# Designing a minibinder against a clostridial WYL domain-containing protein

The surface covered by the binder consisted largely of β-strands, bordered by helices and loops, and mixed hydrophobic side chains with charged ones. It belonged to a WYL domain-containing protein from Clostridia, of which the sequence below may be a single domain.

Target sequence: MKRFLRYALEHDRRIRAVFMRDGKMVQKTVHVLAFDGETVTLRAGAKGAPFTLPVGDLLSCDYARGDHGED

Starting binder, 88 residues: SLRRSFLRLIRSLYHAFKELKKRSGSDEVVESALRHIRRLYRIVQRQDVDDPETRDAILDAIRNYFKEFRRFIRDGEEEEEEEEEEEQ

In silico complex, binder last:
């Protein structure tokens, strides 16, 4: 998990994350904006407000299968 | 029930990764997966599995760990193939 988040931050890769929000499991595709080893700051979409989670609330993640044409 | 099916899948994943741990020893990826899968099991016991958004999030998490398991096995198979090329 920690190595995955570090890589996603460094390479500006979108990830598909499953995490806890208000006691409920939620799945969203997000950008990793910051990661300090204990907390991660994410943003859903280009216009979403950033939000911060403890890494412990991040249950699962994978790289989003980005469209090749977006690069 | 749907919850029972999810918990069965998660338990199968846990056992699969425990077997990998026995074979490969202390691997950070496998240890992390075991911790997350155990937590996932406890969380799913209390989720509203009939809510479509929650159901889809649970399925995605389960699917991701099955992919990780297969990826770990696949990498081991590729190493074996490379060793065979040495003496053709």
């Amino acid at each position: 998990m920690k190595r995955f988040l570090r890589y996603a931050l460094e390479h500006d890769r979108r990830i598909r994350a499953v995490f806890m929000r208000d006691g409920k499991m939620v799945q969203k595709t997000v950008h990793v904006l910051a990661f300090d080893g204990e907390t991660v700051t994410l943003r859903a979409g280009a216009k979403g407000a950033p939000f911060t989670l403890p890494v412990g609330d991040l249950l699962s993640c994978d790289y989003a299968r980005g469209d090749h044409g977006e690069d | 029930s749907l919850r029972r099916s999810f918990l069965r899948l998660i338990r199968s994943l846990y056992h699969a990764f425990k077997e990998l741990k026995k074979r490969s020893g202390s691997d950070e990826v496998v240890e992390s997966a075991l911790r997350h899968i155990r937590r996932l099991y406890r969380i799913v016991q209390r989720q509203d599995v009939d809510d479509p958004e929650t159901r889809d999030a649970i399925l995605d998490a389960i699917r991701n760990y099955f992919k990780e398991f297969r990826r770990f096995i696949r990498d081991g198979e590729e190493e074996e193939e490379e060793e065979e090329e040495e003496e053709q």

All structures and effects on binding described here were computed, not measured in a laboratory. Each variant was made from, and compared with, the best design so far, called the baseline. Residues belong to the binder unless marked as the target's.

## 1. L40A and A61T

L40, in helix 2, rested against target M25, while A61, in helix 3, grazed target V18, M25 and S60. The pair badly hurt predicted binding, and the baseline stood. No reliable complex emerged. Lost packing or crowding by threonine could have been responsible.

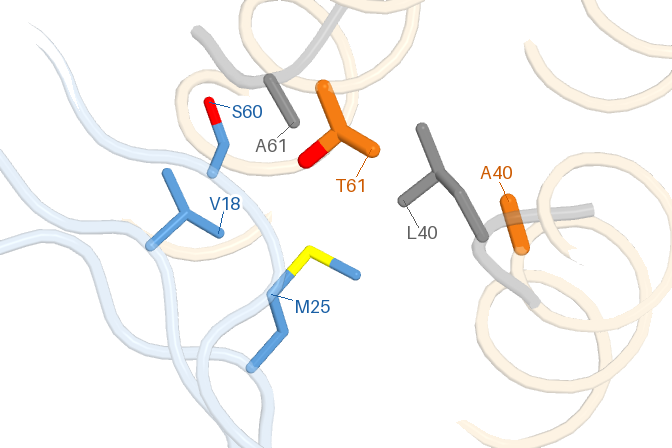
L40A and A61T, with old side chains in gray, new ones in orange, and target V18, M25 and S60 in blue. Each close-up shows one of several predicted models, with close polar atoms joined by dashes; the description keeps to bonds found in a majority of the models.

## 2. I37L, Q47A and F69L

Loop residue Q47 hydrogen-bonded to the backbone of target G23 and M25, whereas I37 and F69 had no lasting target contact. The predicted effect was strongly unfavorable. The binder could not be placed with confidence, perhaps because alanine removed a loop anchor or the leucines disturbed the fold.

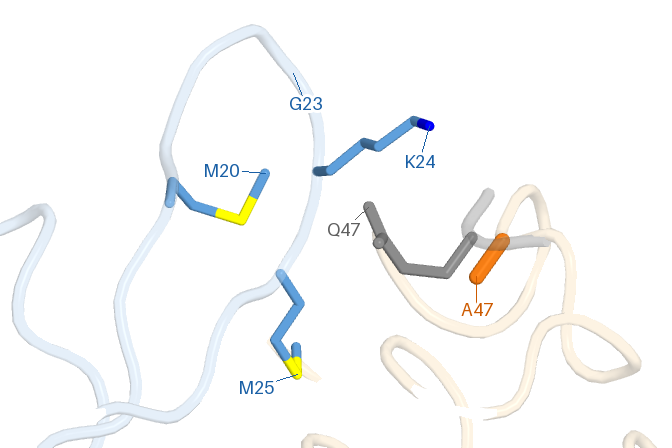
Q47A beside target M20, G23, K24 and M25.

## 3. D60V and K67R

In helix 3, D60 lay against target V18 and Q27 and formed a salt bridge with target R16, while K67 paired with target D62. Predicted affinity was gained, and this variant became the baseline.

V60 kept the packing without the bridge, R67 still paired with target D62, and N64 settled against target C61 and D62. Valine may have suited this partly hydrophobic patch because it is cheaper to desolvate than aspartate, although neither mutation was tried alone.

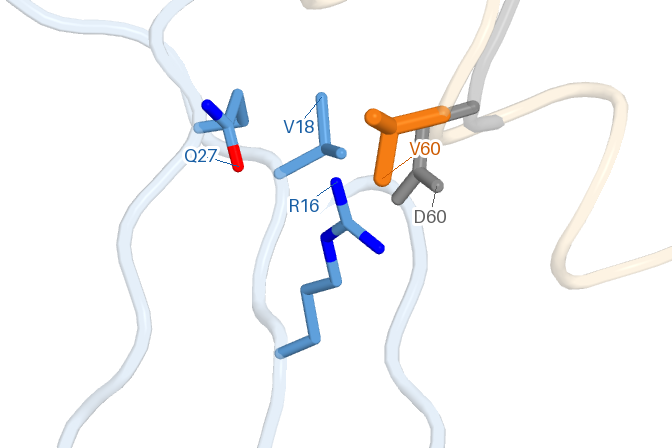
D60V among target R16, V18 and Q27.

## 4. T54I

T54, in helix 3, only brushed target K24 and M25. T54I was roughly binding-neutral in the prediction and was not kept. Isoleucine packed against target K24, but the salt bridges from D51 and E53 to that lysine vanished, as did one from R39 to target D57, possibly cancelling any benefit.

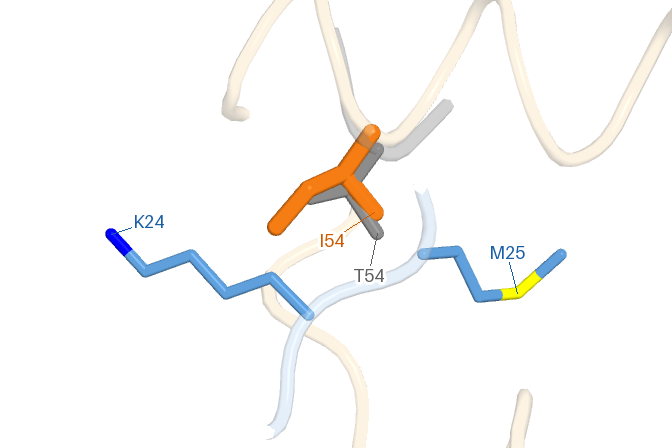
T54I near target K24 and M25.

## 5. E68M

E68, in helix 3, had no persistent partner on the target. With E68M, predicted binding stayed about where it was, and the baseline was unchanged. Methionine found no partner either, which probably explains the small effect.

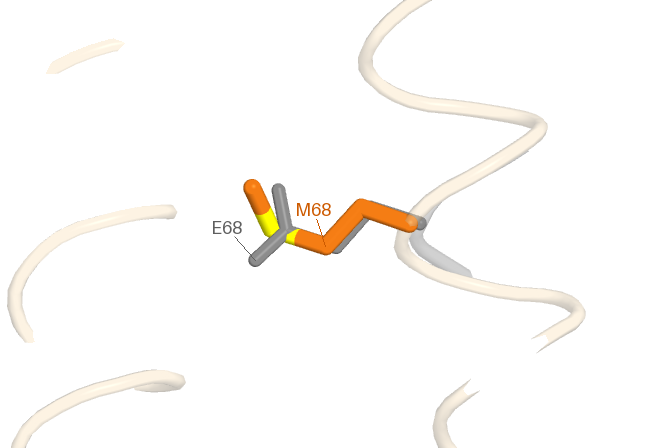
E68M, with no target residue near enough to draw.

## 6. H36M, R63D and E68M

H36, in helix 2, touched target M1. In helix 3, R63 sat near the like charges of target R16 and R65, and E68 was unengaged. Together the mutations helped predicted binding, and all three entered the baseline.

M36 packed against target L59, and D63 formed a salt bridge with target R16, which also gained a hydrogen bond from N64. Hydrophobic packing and the exchange of repulsion for attraction plausibly mattered more than M68, which still lacked a contact and had been neutral alone.

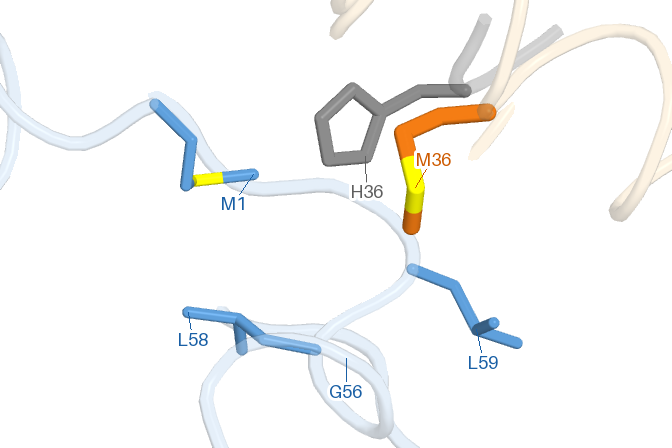
H36M with target M1, G56, L58 and L59.

## 7. Q47V, E53D and R71Q

Q47 held the backbone of target G23 and M25, while E53 and R71, in helix 3, formed salt bridges with target K24 and D62, respectively. The computed effect on binding was unfavorable, so the set was dropped. None of the replacements kept a steady contact, suggesting that at least one of these polar links was useful.

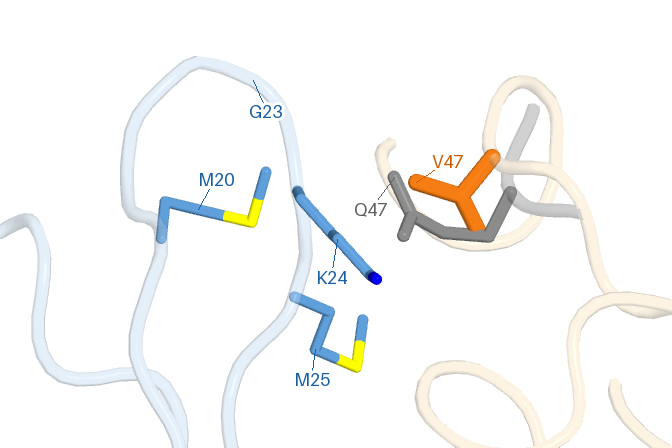
Q47V beside target M20, G23, K24 and M25.

## 8. V60D and N64W

V60 lay against target R16, V18 and Q27. One helical turn along, N64 hydrogen-bonded to target R16 and S60. Much predicted affinity was lost as a result of the pair.

W64 reached target M1 and bonded to the backbone of target C61, but asparagine's hydrogen bonds were gone. D60 paired with target R16 while D63 lost that pairing, so the aspartates may have competed for one arginine.

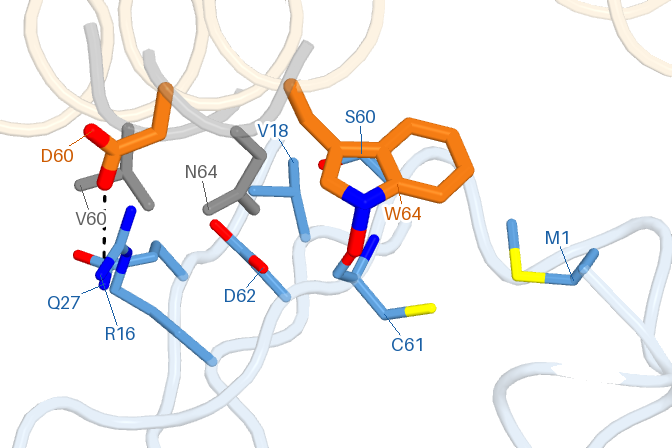
V60D and N64W with target R16, V18, Q27, S60, C61 and D62.

## 9. T54I

In the current baseline, T54 still made only glancing contact with target K24 and M25. T54I was again predicted to be about neutral and was left out. As before, packing against target K24 seemed to be traded for its salt bridge with D51.

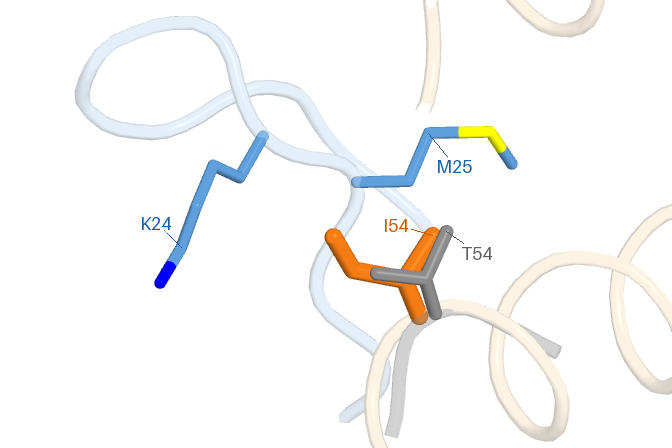
T54I alongside target K24 and M25.

## 10. E53Q, I58S and N64H

Along helix 3, E53 paired with target K24, I58 leaned on target M25, and N64 bonded to target R16 and S60. With these mutations, modelled binding got worse.

Q53 and S58 scarcely reached their partners. H64 bonded to target D62 instead, and D63 lost its salt bridge. Both replacements of N64 thus accompanied a disrupted network around target R16, though other mutations may have contributed each time.

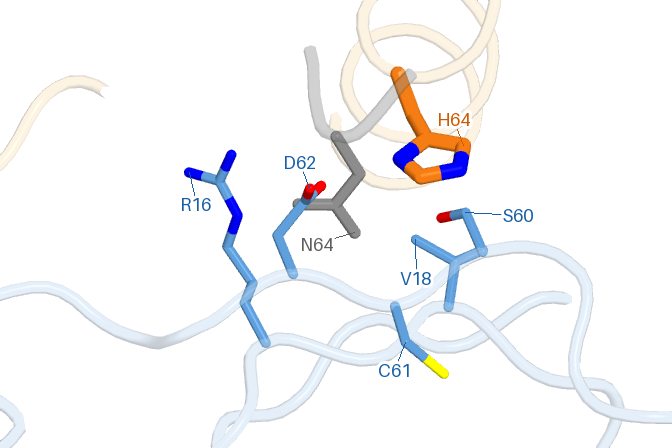
N64H among target R16, V18, S60, C61 and D62.

## 11. E28Y, T54R and A57E

E28, in helix 2, skimmed target K2, T54 brushed target K24 and M25, and A57 sat against target M25 and V26. The combination severely hurt predicted binding, leaving no dependable bound structure. One possible cause was a long, charged glutamate in a hydrophobic spot that had held only a methyl group.

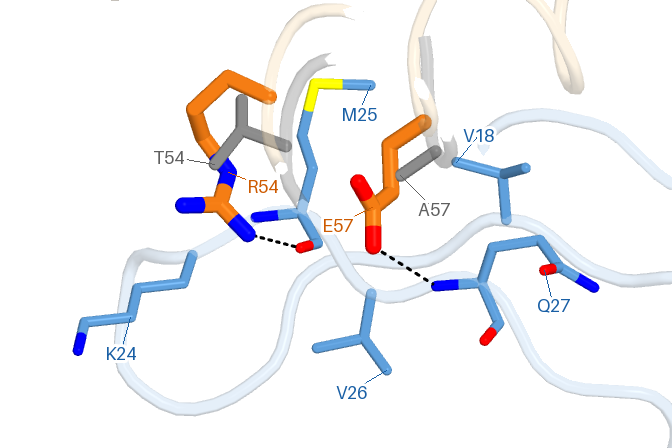
T54R and A57E near target V18, K24, M25, V26 and Q27.

## 12. A61M and Y65L

A61 touched target V18 and shared a backbone hydrogen bond with target S60, while Y65, also in helix 3, bonded to the backbone of target L59. The expected effect on binding was highly unfavorable.

M61 touched more of the target, but L65 lost contact and N64 lost its bonds to target R16. Methionine may have wedged the helix away, and leucine's side chain cannot hydrogen-bond.

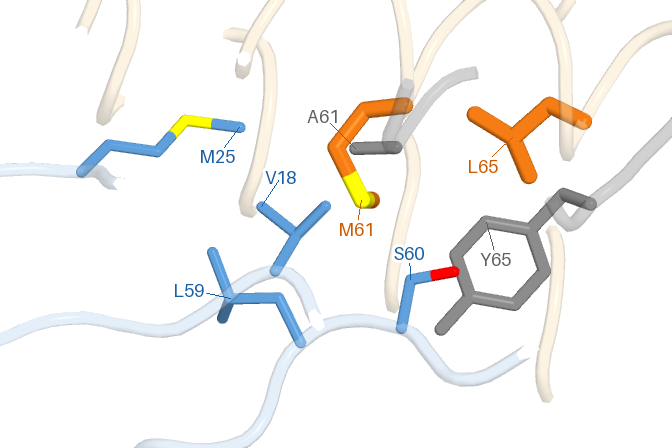
A61M and Y65L with target V18, M25, L59 and S60.

## 13. Y65H and Q88N

Y65 bonded to the backbone of target L59 and rested on target S60, whereas the terminal Q88 had no stable contact. Predicted affinity rose, and both mutations joined the baseline.

H65 preserved tyrosine's contacts with a smaller ring, and N88 remained free. Farther away, E28 gained hydrogen bonds to the backbone of target M1 and K2. The binder may have seated differently, but contacts at the mutated positions did not explain the gain.

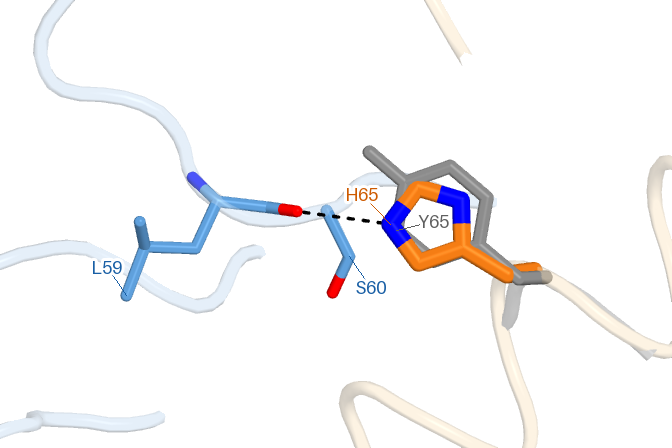
Y65H beside target L59 and S60.

## 14. A57E and A61V

A57 and A61 lay against target M25 and V18, respectively. Replacing both was a large loss for predicted binding, and no trustworthy pose was found. Every variant that enlarged either alanine had fared much worse, suggesting a tight fit, although neither position was mutated alone.

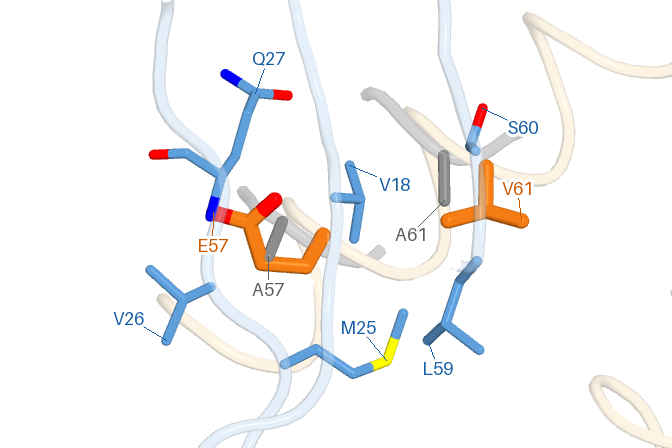
A57E and A61V facing target V18, M25, V26, Q27, L59 and S60.

## 15. I43Q

I43, in helix 2, nestled against target M20, M25 and L59. With I43Q, predicted binding got better, giving a new baseline.

Q43 kept contact with target M20 and L59, while both it and Q47 released target M25. Target L58 gained packing from M36 and a backbone hydrogen bond from R39. Glutamine's unbranched stem perhaps let helix 2 settle toward that loop.

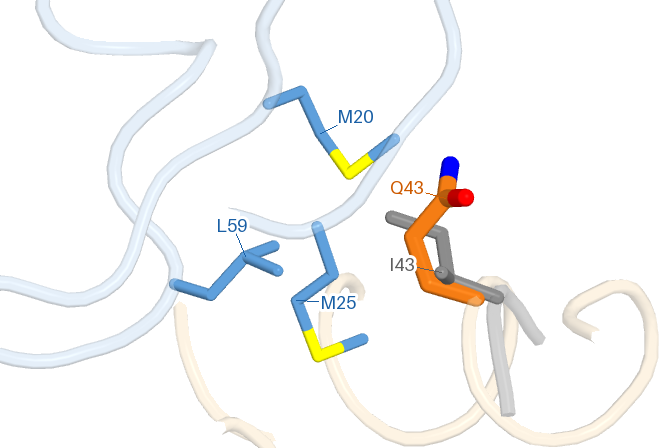
I43Q among target M20, M25 and L59.

## 16. Q43K

Q43 rested on target M20 and L59. The predicted effect of lysine was unfavorable, so glutamine stayed. K43 touched the same residues and Q47 regained target M25, but M36 lost target L58 and R71 lost target Y63. This hydrophobic site may have tolerated a neutral amide better than a full charge.

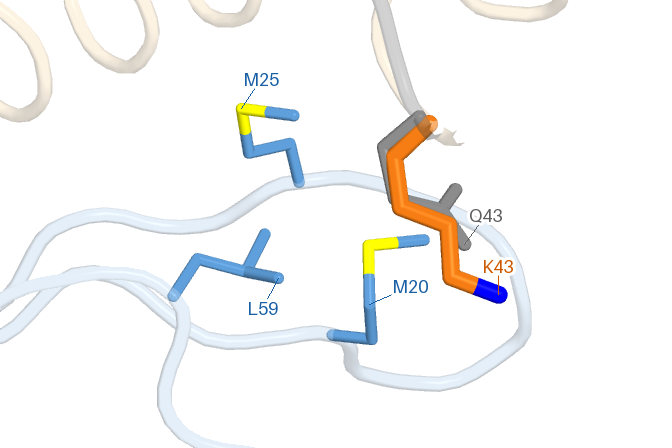
Q43K with target M20, M25 and L59.

## 17. R11Q and D27N

R11, in helix 1, made no regular target contact, while loop residue D27 formed a salt bridge with target R3. Predicted affinity was lost, and the baseline stood. Neutral N27 no longer held the arginine, a likely cause, although R11Q could have affected the fold.

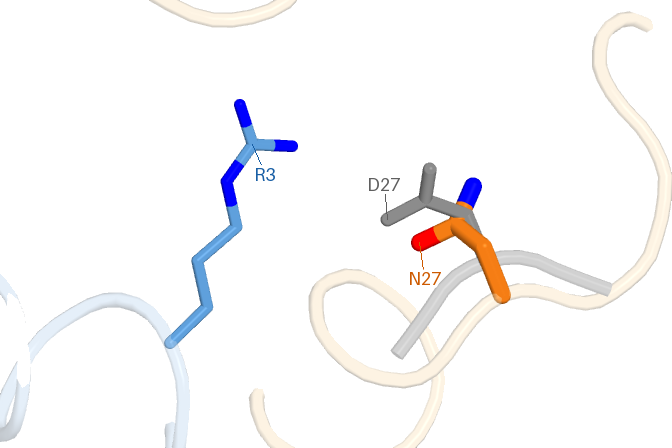
D27N near target R3.

## What the target wants from a binder

The best design was variant 15, which carried H36M, I43Q, D60V, R63D, Y65H, K67R, E68M and Q88N. It was predicted to bind far better than the starting design, with a confidently modelled interface.

Final sequence: SLRRSFLRLIRSLYHAFKELKKRSGSDEVVESALRMIRRLYRQVQRQDVDDPETRDAILVAIDNHFRMFRRFIRDGEEEEEEEEEEEN

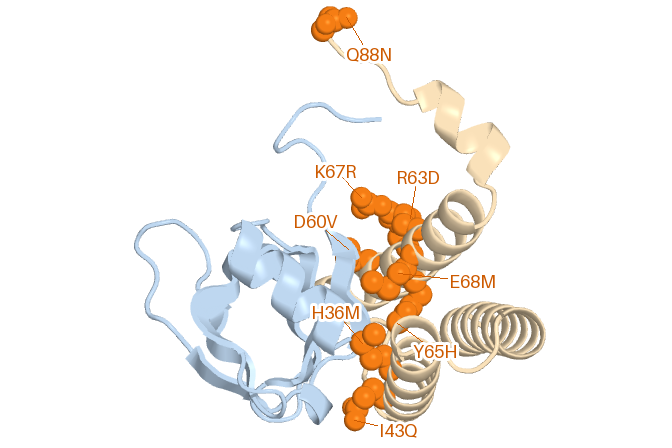
The whole final complex, with the target in pale blue, the binder in pale orange and side chains that differ from the start as orange spheres.

On helix 3, the predictions favored small residues at 57 and 61 and valine at 60, facing the patch around target V18 and M25. Beside these they favored a polar network: D63 and N64 for target R16, H65 for the backbone of target L59, and R67 and R71 for target D62.

On helix 2, they favored hydrophobic M36 and L40 and neutral Q43 around target L59. At the edges, Q47 held the backbone of target G23, and acidic D27 and E28 engaged the target's basic N-terminus.

The predictions argued against bulk at 57 or 61, rings at 64, lysine at 43, and removing the polar anchors. Most of these lessons came from combined mutations, so the evidence for a specific side chain was firmest at position 43.